The surface this nanobody covered was a stretch of β-strands, bordered by loops rich in aromatic side chains and by the end of the chain. It belonged to a DUF6985 domain-containing protein from Lactococcus.

The target sequence was: MENKVFGDVQFDYGWKTNLEFEFLGTVFFLVVNAKSYFEDEGITENQENAYTYFLQNRVEIQKKIENILLNSVSLQSKNRFTPNCLLIERDGKMGILFDDKADLDNGIVVTIIPELKILTQDEYL

The nanobody started as: QLQLVESGGGLVQAGGSMRLSCAASRNIAISDVGWHRQAPGKQRELVAKITRTGASYADSVKGRFTISRDNTKNTVYLQMNSLKVEDTAVYYCAAFRYRHQKLYWGQGTQVTVSS

The predicted pose of the binder on its target:
Amino acid sequence: MENKVFGDVQFDYGWKTNLEFEFLGTVFFLVVNAKSYFEDEGITENQENAYTYFLQNRVEIQKKIENILLNSVSLQSKNRFTPNCLLIERDGKMGILFDDKADLDNGIVVTIIPELKILTQDEYL
Amino acid sequence: QLQLVESGGGLVQAGGSMRLSCAASRNIAISDVGWHRQAPGKQRELVAKITRTGASYADSVKGRFTISRDNTKNTVYLQMNSLKVEDTAVYYCAAFRYRHQKLYWGQGTQVTVSS
């Protein structure tokens, strides 16, 4: 399927595509998941607006995420957190999910909309 | 690792009822859980899906099948009523865990509807 903002997306428990994202000097390929429970729901205008905002502000968002993580948690290694997904809710709330090498069964989310903050994945999802 | 185990399949006469269960080894309360089926010679198809916001069904089973969840038992059910011969398939449970962006599948349970 082609979407005007997300480009080519495939439905697999959400509308998915990929995005390059730099984090602490390393470039990662993120899954971009425009959350959708069913294929016939499509992608919402709020989701399109949120992803447009992300793309227009990629460098600023990257720097803010790096700063909040560096200031708020103990990073014994640059490799503690690995970003894997930009998850965009139906209403346009969004965050980046990170694996956490210190807690392989959980992880964190750094939210971007409505505000910048760190949550555990158990709290956010 | 999430494990899913389906049960409740078997042989049933057309017009009959059957309930399938999908027991998860870990908490699936926030997971999207689907029942899929694969008839001989056909592609696997989503039959019913339950999420935080509700349930949805394939047109071929609407009004006959009901998906439900018991989070205290980490179990999802598929109640199948008014069964037809064309409902004959292997039924698979699948759970999507957002935390790893990963879909987990059960081994499947055979449902055979005889005329």

All structures were computed, and each change in binding reflects how a prediction model rated the variant's interface, with nothing measured. Numbering runs sequentially along each chain, without an antibody scheme. Each candidate was built on the best design so far, which I'll call the reference.

Let's begin in CDR2 with S56A, where the serine rested against the target's Phe38. This candidate was expected to be a stronger binder and became the reference. Alanine touched both Tyr37 and Phe38 on the target, and the binder's Thr51 gained a hydrogen bond to Tyr37. A small nonpolar group probably suited those rings.

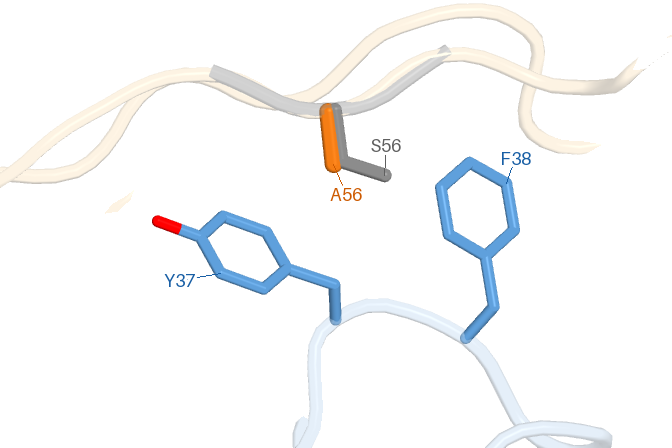
S56A beside target Tyr37 and Phe38, with the old side chain gray, the new one orange and target residues blue. Here and below, any dashes link polar atoms that lie close in one sampled model; only those that persist from model to model count as bonds in the text.

Next came I30T/T51D. Ile30 in CDR1 touched the target's terminal Leu125, while Thr51 held that bond to Tyr37. The pair was expected to make a much stronger binder, and both swaps were kept. The old contacts survived, and Asp51 added a salt bridge to the target's Lys35. That charge pairing is the likeliest explanation, though neither swap was tried alone.

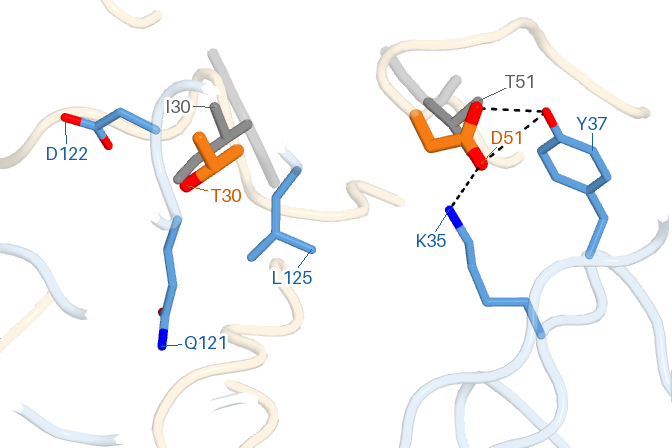
I30T/T51D with target Lys35, Tyr37 and Leu125.

In CDR3, Y98S replaced a ring lying against the target's Lys35, Leu87, Leu97 and Leu125. A much weaker binder was expected. The complex could not be modelled reliably, perhaps because serine was too small and polar to cover the leucine patch.

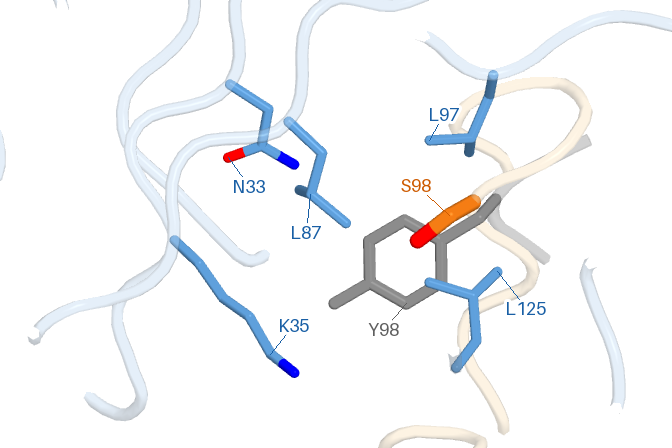
Y98S with target Lys35, Leu87, Leu97 and Leu125.

What about F96E, at a CDR3 phenylalanine that leaned on the target's Tyr13 and Lys16? It was expected to be a far weaker binder, with no dependable placement on the target. Even with a lysine nearby, a carboxylate was presumably a poor substitute for aromatic packing.

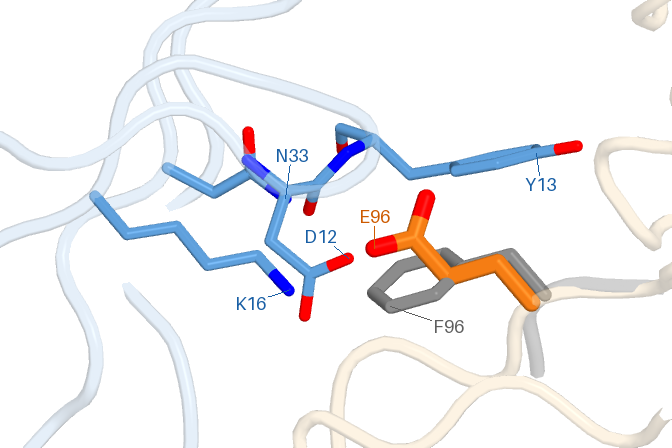
F96E overlaid on the earlier pose, near target Tyr13 and Lys16.

R97S changed the residue between those two binder rings, an arginine with no lasting target contact. The result was expected to be a stronger binder and took over as the reference. Serine found no steady partner either, and the binder's Gln101 lost a hydrogen bond to the target's Asn33, so the contacts don't explain the gain.

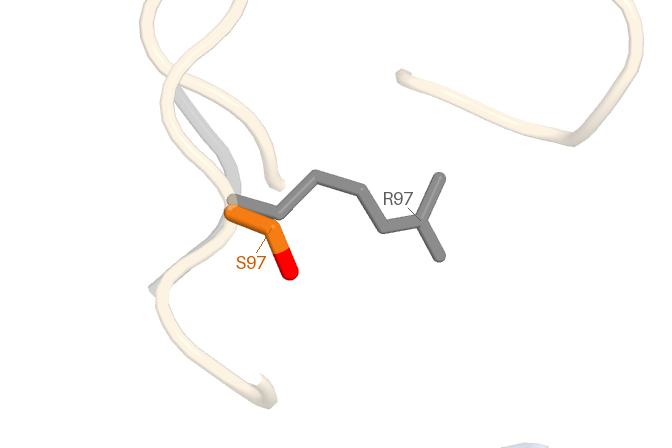
R97S, with no target residue close enough to draw.

R52K/Y98L followed. Arg52 in CDR2 hydrogen-bonded to the backbone of the target's Tyr124 and touched Leu125, while Tyr98 covered the leucine patch. The expectation was a much weaker binder. Lysine preserved the arginine's contacts, but Leu98 reached only Leu125, suggesting that a hydrophobic side chain also needed the right shape.

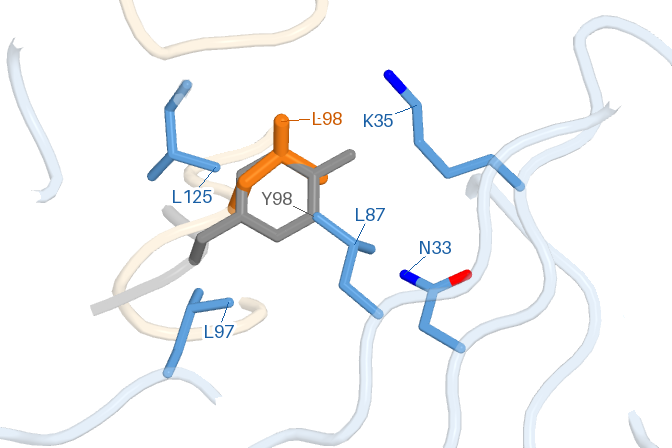
Y98L with target Leu87, Leu97 and Leu125.

Y98W/R99L/Q101S altered CDR3 residues that touched, respectively, the target's leucine patch, Asp105 and Cys85. This candidate was expected to be a much weaker binder. No trustworthy pose emerged. Tryptophan may have been too bulky, but any of the swaps could have contributed.

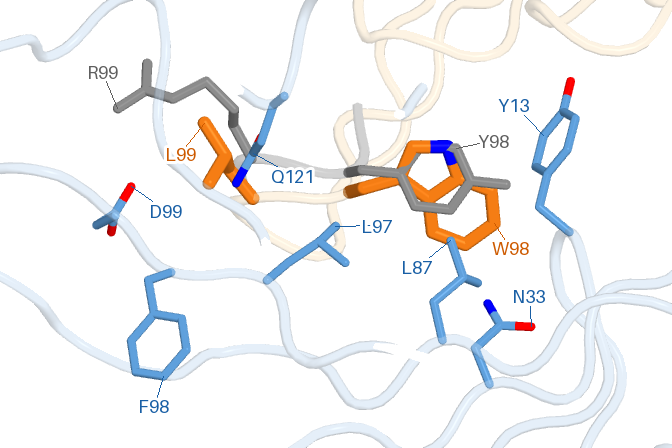
Y98W/R99L with target Leu87, Leu97 and Gln121.

Now consider D32L/K49R/D51N. Asp32 touched the target's Tyr13, Lys49 lay against Tyr13 and Tyr37 while bonding to the target backbone at Ser36 and Tyr37, and Asp51 held the salt bridge. Together the swaps were expected to give a far weaker binder. Leu32 still met Tyr13, but Arg49 lost the Ser36 bond, and Asn51 only grazed Lys35 and Tyr37. Other backbone hydrogen bonds vanished too, so the polar network had probably loosened.

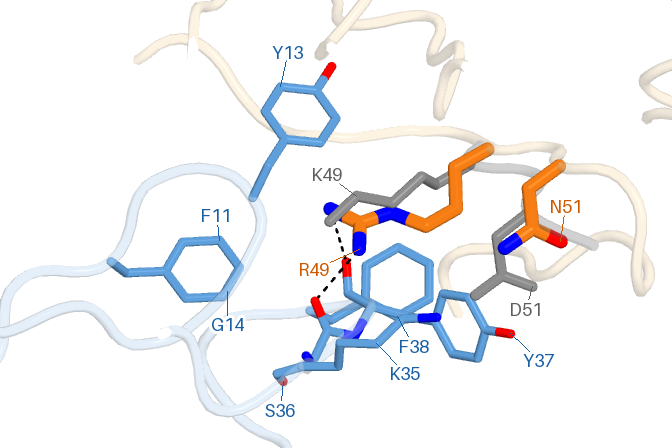
K49R/D51N with target Tyr13, Lys35, Ser36 and Tyr37.

In G34L/A56S/Y57H, the original Gly34 bonded through its backbone to the target's Tyr13, Ala56 sat on Tyr37 and Phe38, and Tyr57 just brushed Phe38. A much weaker binder was expected here. Leu34 scarcely reached Tyr13, the other new residues made no stable contact, and the binder's Lys49 lost its bonds to the target backbone. Bulk at position 34 may have pushed the surfaces apart.

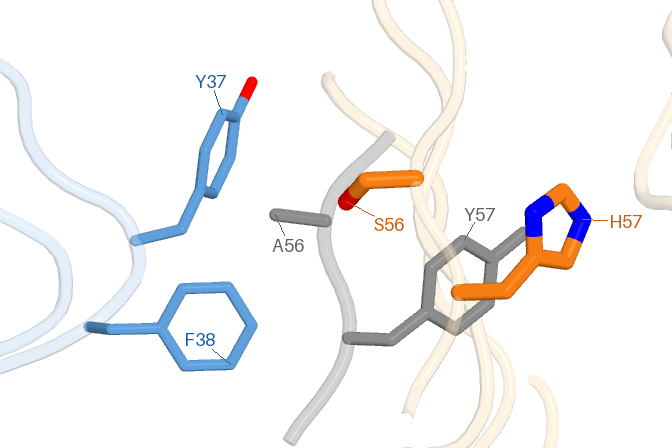
A56S/Y57H with target Tyr37 and Phe38.

T53D replaced a CDR2 threonine that hydrogen-bonded to the target's Tyr37. It was expected to bind about as well as the reference, which stayed in place. Aspartate gave up that bond and sat near the target's Glu89, another negative charge, apparently at little cost.

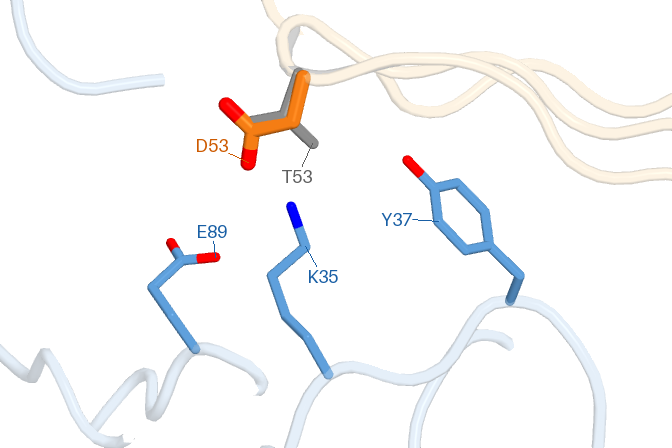
T53D with target Lys35, Tyr37 and Glu89.

With R52Y/A56F, rings replaced the arginine beside the target's Tyr124 and Leu125 and the alanine on Tyr37 and Phe38. This was expected to be a much weaker binder. Tyr52 traded the Tyr124 bond for one to the target's Glu89. Phe56 still touched both rings, but the binder's Gly54 and Ala58 lost their hold on them, which hints at crowding.

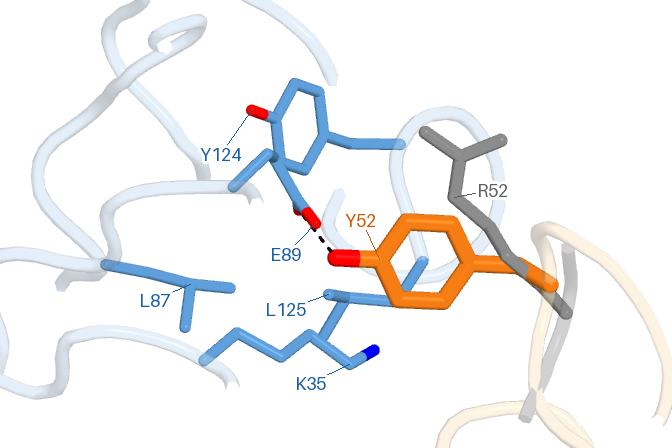
R52Y with target Glu89, Tyr124 and Leu125.

Then came R52K alone, at that same arginine by the target's Tyr124 and Leu125. Neither a stronger nor a weaker binder was expected, and the reference stood. Lysine kept the Leu125 contact without the backbone bond. That tolerance pointed to Y98L as the likely trouble in the earlier pair.

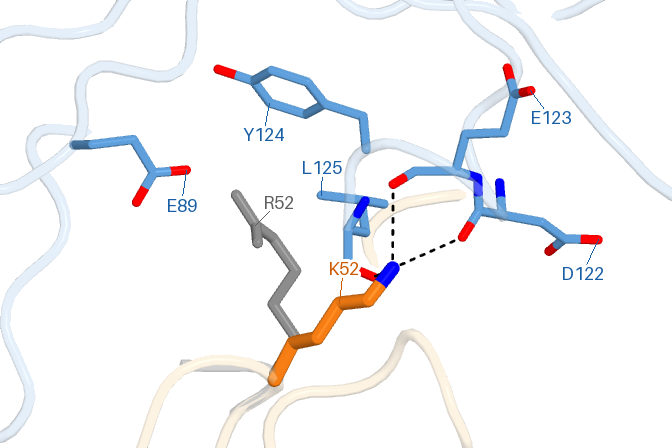
R52K with target Glu89, Tyr124 and Leu125.

D51Y/T53I/Q101L changed the aspartate paired with the target's Lys35, the threonine bonded to Tyr37 and the glutamine on Cys85. It was expected to be a far weaker binder. Leu101 added contacts with the target's Val31 and Asn84, but Tyr51 merely rested on Tyr37 and Ile53 had no regular partner. Extra packing seemingly could not repay the lost polar bonds.

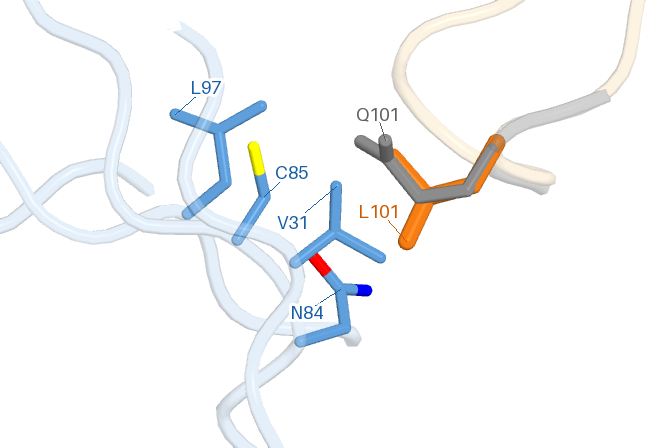
Q101L with target Val31, Asn84 and Cys85.

D51Y/R52V swapped neighbours that engaged the target's Lys35 and Tyr37, and its Tyr124 and Leu125. Again, the expectation was a much weaker binder. Tyr51 kept only the packing against Tyr37, Val52 fell out of contact, and the binder's Gly34 and His36 let go of the target's Tyr13. Every candidate that removed Asp51 fared badly, consistent with an important salt bridge, although each carried other swaps.

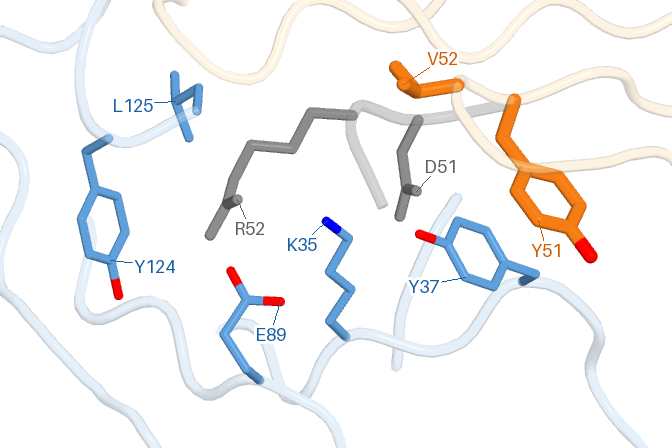
D51Y/R52V with target Lys35, Tyr37, Tyr124 and Leu125.

G34K put a long side chain on the CDR1 glycine whose backbone bonded to the target's Tyr13. This single swap was expected to yield a far weaker binder, and no convincing complex was found. As with leucine, there was probably too little room.

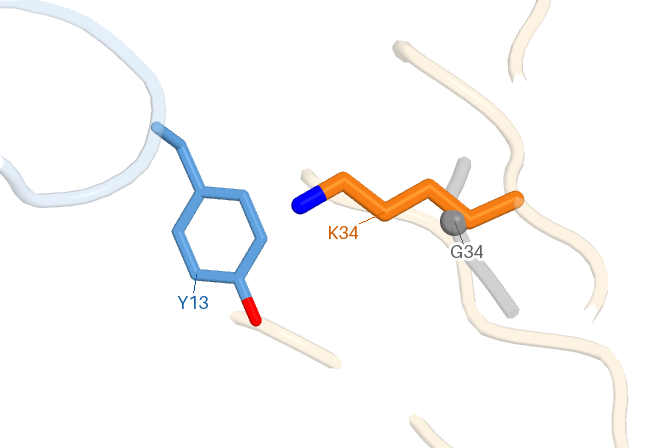
G34K with target Tyr13.

R52K/T53D/H100R involved the arginine at the target's Tyr124 and Leu125, the threonine bonded to Tyr37, and a CDR3 histidine with no persistent contact. This candidate was expected to be a stronger binder and became the reference. Lys52 lay against Tyr124 and Leu125 and formed a salt bridge with the target's Glu89, despite sitting near its Lys35. Asp53 was close to Glu89, and Arg100 had no steady partner. Since each CDR2 swap alone had changed little, the gain may have come from their combined charges or indirectly from H100R.

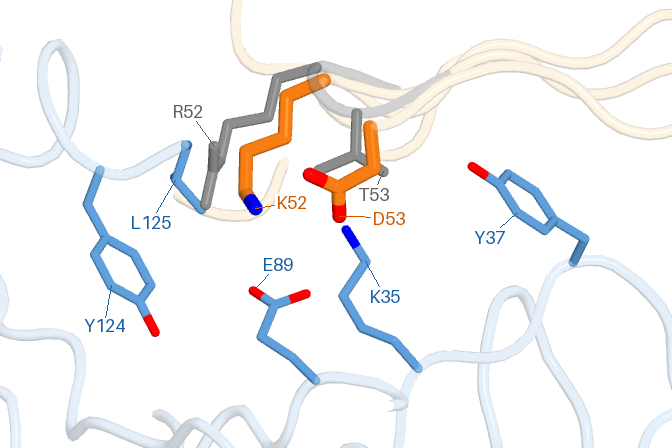
R52K/T53D with target Lys35, Tyr37, Glu89, Tyr124 and Leu125.

That design, carrying I30T/T51D/R52K/T53D/S56A/R97S/H100R, was the best overall and was expected to be a much stronger binder than the starting nanobody.

Its sequence was: QLQLVESGGGLVQAGGSMRLSCAASRNIATSDVGWHRQAPGKQRELVAKIDKDGAAYADSVKGRFTISRDNTKNTVYLQMNSLKVEDTAVYYCAAFSYRRQKLYWGQGTQVTVSS

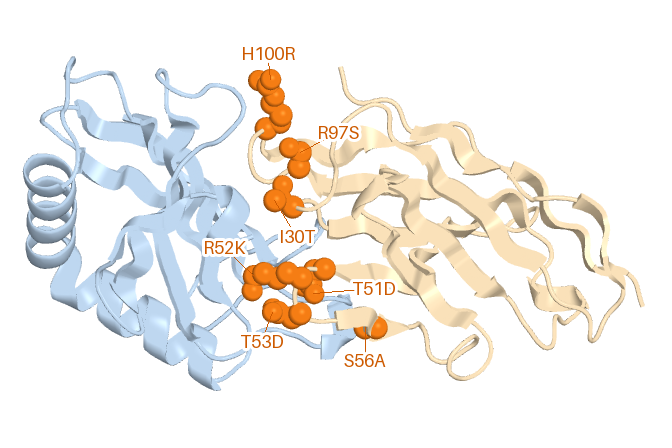
The final complex, with the target pale blue, the binder pale orange and side chains that differ from the start as orange spheres.

So what did this target want from a binder? The predictions favored Phe96 against the target's Tyr13 and Lys16, and Tyr98 across its leucine patch. In CDR2, they favored Lys49 bonding to the target backbone, and Asp51 pairing with the target's Lys35 while bonding to Tyr37. They preferred small residues beside the target's rings, glycine at 34 and alanine at 56, and a long, positive side chain at 52. They argued against shrinking or charging the CDR3 aromatics and adding bulk at 34 and, less certainly because the swaps came in groups, against enlarging position 56 or giving up the charge at 51.